# Reading the interface between a minibinder and an Actinomycetota ATPase

How does a small protein grip the exposed edge of a β-sheet? The edge offers backbone hydrogen-bonding groups, which call for a partner strand, and around it lies a mixture of greasy side chains, polar groups and bare glycines. Our target, an ATPase from Actinomycetota (possibly a single domain of it), poses this problem to a 64-residue minibinder.

Target sequence: MRVTSLFLADHAQAVNGKLYVTGGAWDTINARAFPVTHPHLSVCLALEVGWEDHNREVRVEVKLLDADGRSLLPGPVGGVTTARRGPDAEPGDTTPLLLVFNLLGLRFDRPGDNTVSVEIDGVPSGHVRLKVRQRGAHPQPPAP

Starting binder: GKKLFIIIKKDPEYPNQVNVFVVPKDRVRFKQEGDRLYLVIEYAGIVFKYPYDESYTTIKELNQ

All structures and outcomes here are model predictions, untested by experiment.

At the start, binder residues 16–22 pair with target L98–L104. Each mutant is compared with the template, the best design so far. Residues belong to the binder unless marked as the target's.

## 1. I6T+N16Q

Q: I6 grazes target P76 and V77. N16 lies against target A83 and L97 and hydrogen-bonds to the target R84 backbone. Does binding get worse or better with I6T+N16Q?

A: Worse, the prediction says. Q16 keeps only its backbone pairing with target L98, and T6 skims target V77. Glutamine may be too long for this niche, though polar threonine could share the blame.

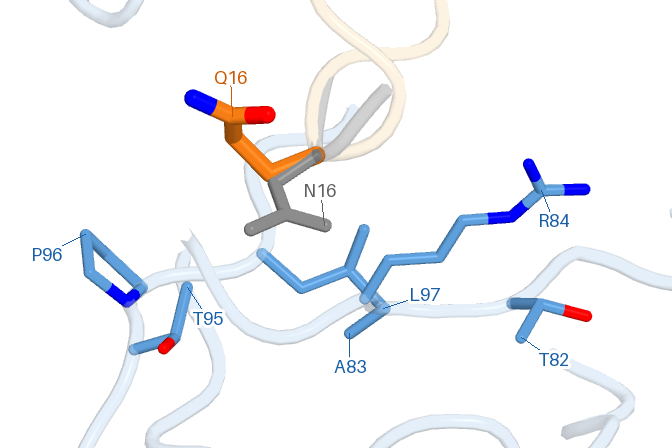
N16Q near target A83, R84 and L97, with the old side chain gray, the new one orange and target residues blue. Dashes in these pictures mark polar contacts in a single prediction; the text counts only contacts that most of the models share.

## 2. I6L+I46V

Q: I6 only brushes target P76 and V77, as I46 does target H40. Does I6L+I46V represent an improvement?

A: Yes, a predicted improvement, and it becomes the template. L6 settles against target V77, while V46 grazes target H11. F48 and Y50 also reach target Q13, by packing and a hydrogen bond respectively. Leucine's shape plausibly fits better, but neither substitution is isolated.

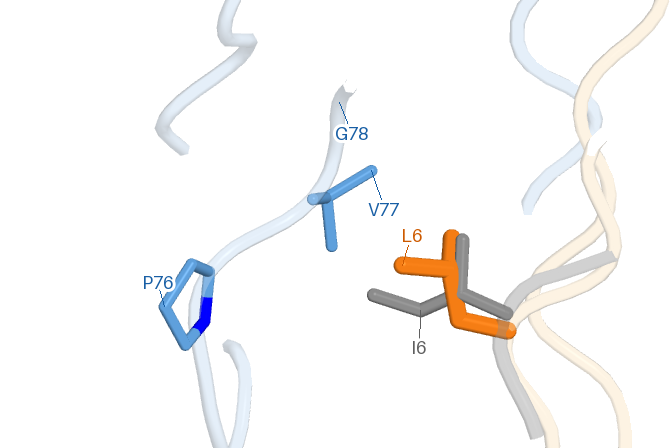
I6L beside target P76, V77 and G78.

## 3. N19H+F21Y

Q: N19 hydrogen-bonds to the target A14 backbone, and F21 rests on target N102. Does N19H+F21Y weaken the interaction?

A: Yes, it is expected to. Both contacts survive, and H19 adds target Q13 and V100, but F48 and Y50 lose target Q13. The imidazole may crowd them out.

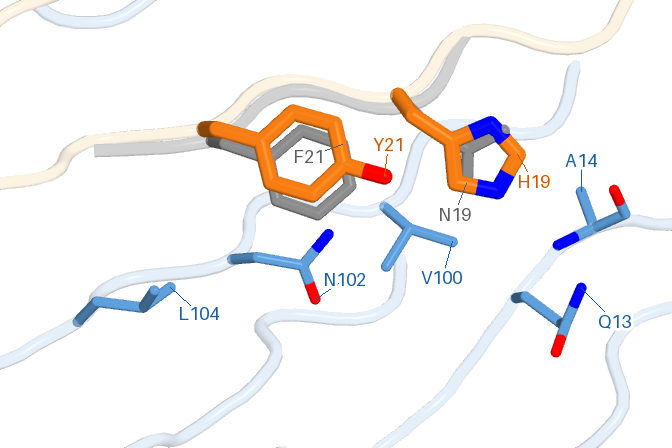
N19H and F21Y with target Q13, A14, V100 and N102.

## 4. I8K+F48I

Q: I8 skims target G78 and G79, while F48 covers target H11, Q13 and H40. Does I8K+F48I weaken or strengthen the association?

A: It weakens it in the model. I48 makes no lasting contact, probably lacking the ring's reach. K8 hydrogen-bonds to the target V80 backbone, but K10 loses that same bond.

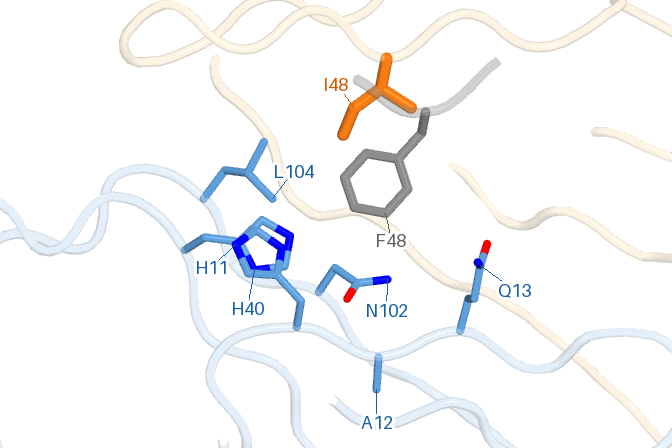
F48I facing target H11, Q13 and H40.

## 5. Y14T+V20W

Q: Y14 lies over target N16 and G17, and V20 meets target F101. Is binding worse or better with Y14T+V20W?

A: Most likely worse. T14 loses target G17. W20 spreads onto target G78, G79 and V100, but L6 leaves target V77, suggesting that the indole displaces its neighbors.

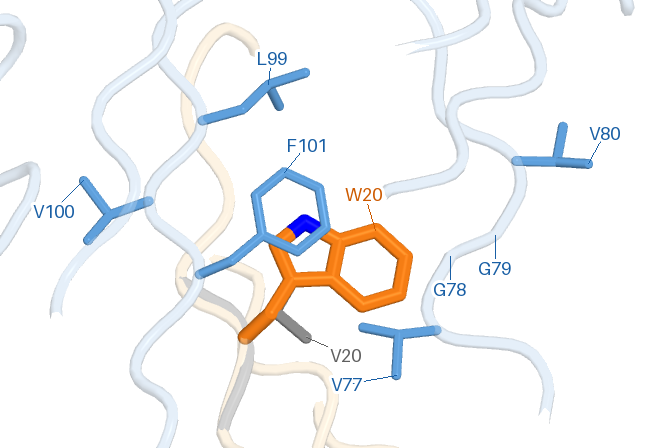
V20W among target G78, G79, V100 and F101.

## 6. K10N+Y43L

Q: K10 touches target T81 and hydrogen-bonds to the target V80 backbone. Y43 spans target P39, L104 and G105. Is K10N+Y43L an improvement?

A: No, a large regression is predicted. N10 loses the hydrogen bond, and L43 retains only target L104. Both replacements seem too short, and either could dominate the loss.

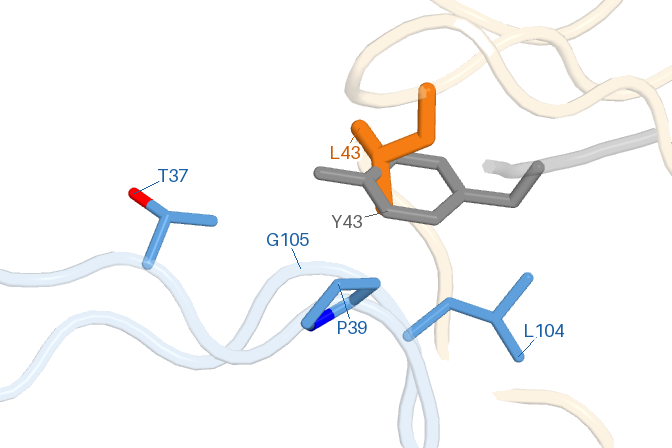
Y43L near target P39, L104 and G105.

## 7. V22D+Q64T

Q: V22 nestles against target V77 and L103, and Q64 touches target P74. Does V22D+Q64T weaken the interaction?

A: Yes, severely, by prediction. T64 still meets target P74. D22 keeps its backbone pairing but loses target L103. The likely cost is stripping water from a carboxylate to place it among hydrocarbons.

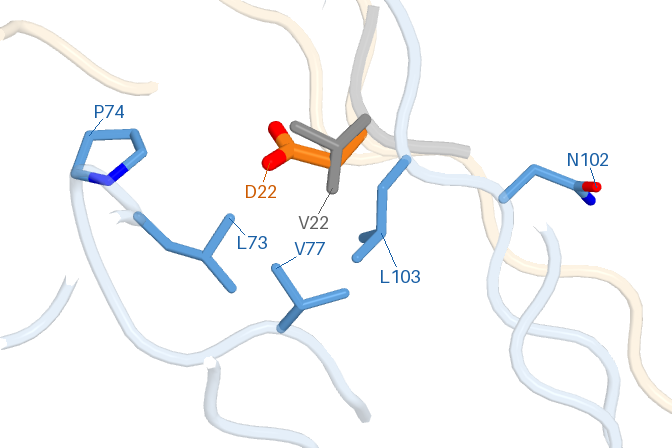
V22D beside target V77, N102 and L103.

## 8. Q17A+V18K

Q: Q17 hydrogen-bonds to the backbone of target A14, N16 and G17, while V18 sits against target T81 and L99. Does Q17A+V18K weaken or strengthen the association?

A: It greatly weakens the modelled association. A17 cannot make those bonds. K18 gains one to target T81, but brings charge near target L99, and K10 loses its bond to target V80. Both substitutions may hurt.

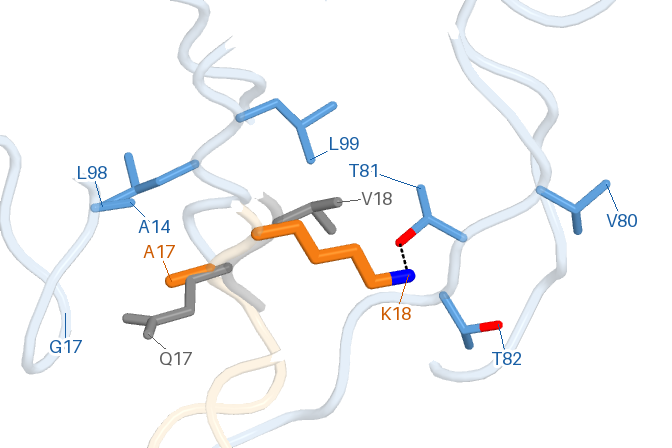
Q17A and V18K with target A14, G17, T81 and L99.

## 9. I41V+L62I

Q: I41 brushes target L104, and L62 covers target P74 and G75. Does I41V+L62I make binding worse or better?

A: Worse, as computed. V41 still brushes target L104, but I62 loses target G75, and L6 slips off target V77. Branching nearer the backbone may fit this corner poorly.

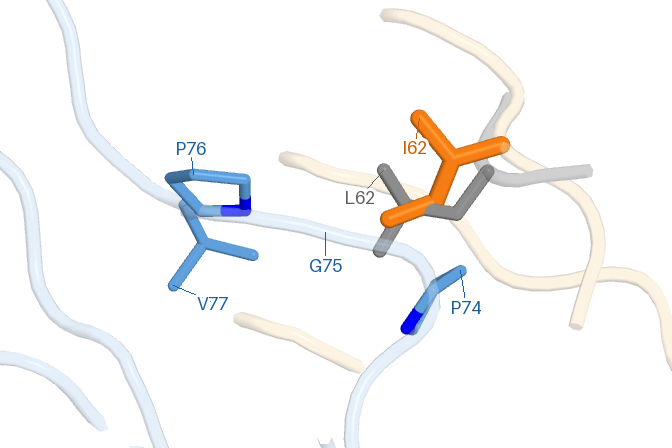
L62I next to target P74, G75 and V77.

## 10. V20L+Y43I

Q: V20 contacts target F101, and Y43 covers target P39, L104 and G105. Does V20L+Y43I improve binding?

A: No, a regression is expected. I43 keeps all three partners and L20 adds target G78 and L99, yet N16 loses contacts with target R84 and P96, and Y50 loses target Q13. Extra bulk at 20 may again shift the fit.

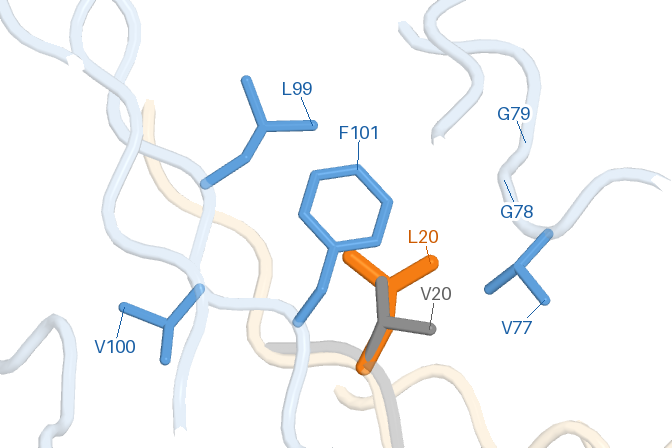
V20L among target G78, L99 and F101.

## 11. Y14M+I41L

Q: Y14 rests on target N16 and G17, while I41 grazes target L104. Does Y14M+I41L weaken the interaction?

A: Yes, in the model. M14 loses target G17, as threonine did, so a flat ring may cover this loop better. L41 still grazes target L104, but neighboring Y43 loses it.

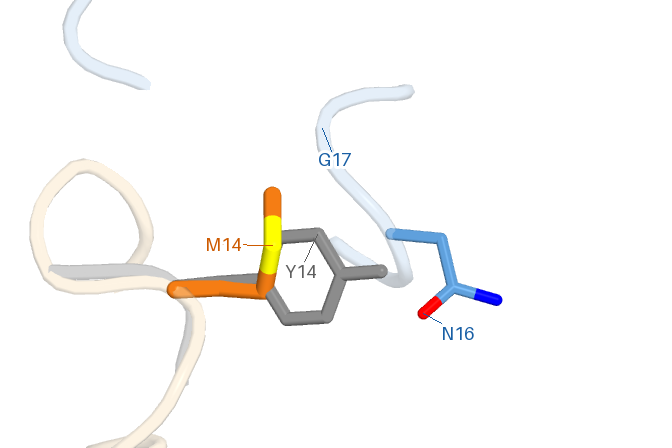
Y14M beside target N16 and G17.

## 12. I8T+Q17G

Q: I8 lightly touches target G78 and G79, and Q17 bonds to the backbone of target A14, N16 and G17. Does I8T+Q17G weaken or strengthen the association?

A: The predicted association is much weaker. T8 has no stable contact, and G17 merely skims target A14 and L98. Glycine removes the amide's hydrogen bonds and probably loosens the strand too.

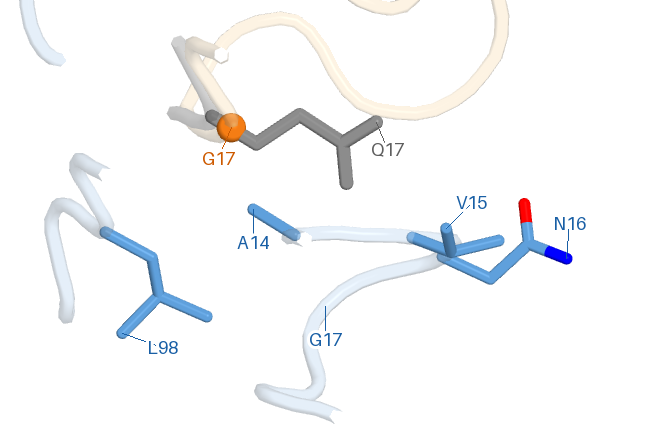
Q17G near target A14, N16, G17 and L98.

## 13. K2E+K9V

Q: Neither K2 nor K9 makes lasting contact with the target. Is binding worse or better with K2E+K9V?

A: Better, most likely, and this mutant becomes the template. The new residues also stay off the target, although L62 gains target V77. The contacts do little to explain this; valine's preference for strands or the lower positive charge might help.

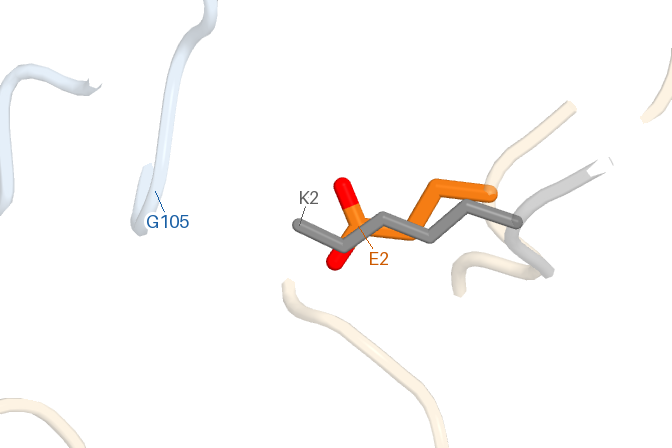
K2E with target G105.

## 14. Y14W+V18A

Q: Y14 covers target N16 and G17, and V18 touches target T81 and L99. Is Y14W+V18A an improvement?

A: No; predicted binding is about the same, so the template stays. W14 keeps both partners and adds a hydrogen bond to target N16, while A18 retains only backbone pairing. A gain may offset a loss, or both may matter little.

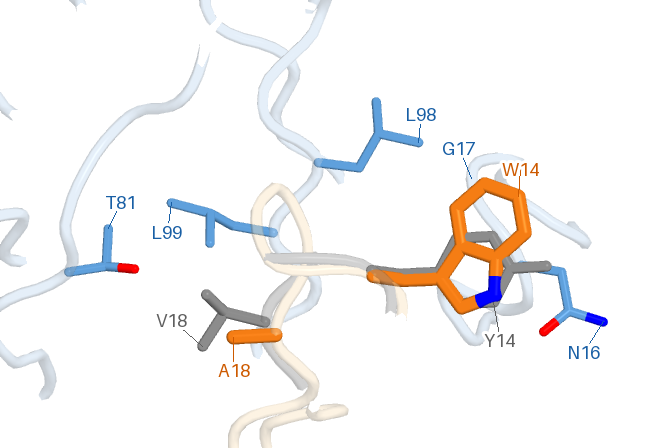
Y14W and V18A with target N16, G17, T81 and L99.

## 15. K10R+Y43L

Q: K10 engages target V80 and T81. Y43 covers target P39, L104 and G105, and its backbone bonds to target H40. Does K10R+Y43L weaken the interaction?

A: Yes, sharply, the model says. R10 keeps the bond to target V80 but loses T81, and L43 loses target G105 and H40. Two large drops share Y43L, which casts suspicion on leucine, although both also replace K10.

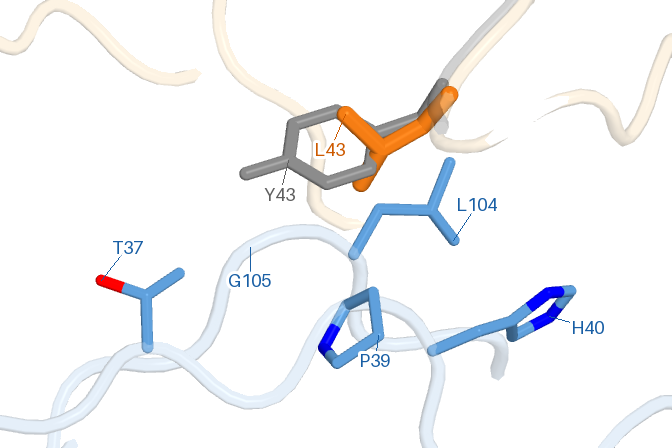
Y43L near target P39, H40, L104 and G105.

## 16. L6T+Q17L

Q: L6 rests on target V77, and Q17 hydrogen-bonds to target A14, N16 and G17. Does L6T+Q17L weaken or strengthen the association?

A: It is predicted to weaken it. T6 only grazes target V77. L17 touches target A14–G17 and L98 without those hydrogen bonds. The drop is milder than in the alanine and glycine mutants, so filling the space may partly compensate.

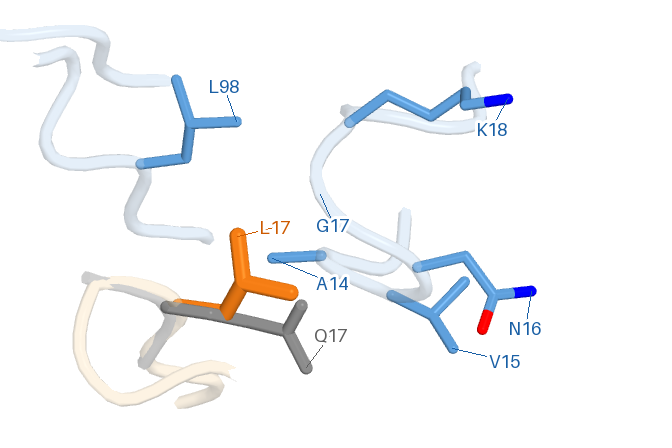
Q17L against target A14, V15, N16, G17 and L98.

## What this target wants

The best design is mutant 13, carrying K2E+I6L+K9V+I46V. It is predicted to bind far better than the start, with a confidently modelled interface.

Final binder: GEKLFLIIVKDPEYPNQVNVFVVPKDRVRFKQEGDRLYLVIEYAGVVFKYPYDESYTTIKELNQ

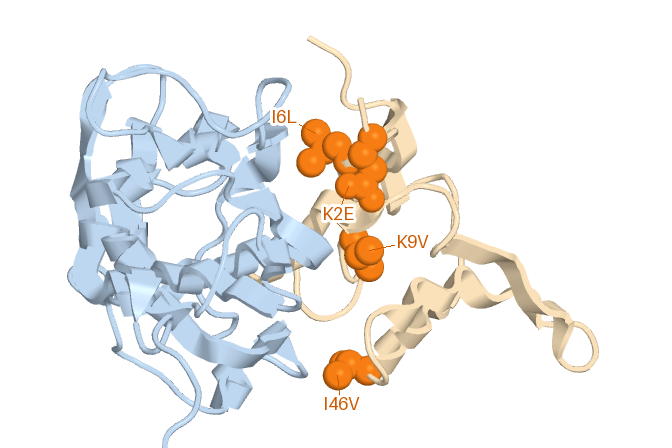
The final complex, with the target pale blue, the binder pale orange and side chains that differ from the start as orange spheres.

Because substitutions come in pairs, preferences at single positions are inferences. The predictions favor a strand paired with target L98–L104, with compact, nonpolar valines at 20 and 22 facing target F101, V77 and L103. Position 18 tolerates alanine, at least alongside W14.

Around that strand, they favor polar groups that reach target backbone: K10 to target V80, N16 to target R84 and P96, Q17 to target A14, N16 and G17, and N19 to target A14. Leucines at 6 and 62 suit the target P74–V77 patch. Aromatic rings suit position 14 over target N16 and G17, position 43 over target P39, L104 and G105, and position 48 by target H11 and Q13.

The predictions argue against charge at 18 or 22, extra bulk at 20, threonine at 6, leucine at 43 and, repeatedly, replacing Q17. A side chain that touches more of the target can still accompany weaker predicted binding when its neighbors lose their hold.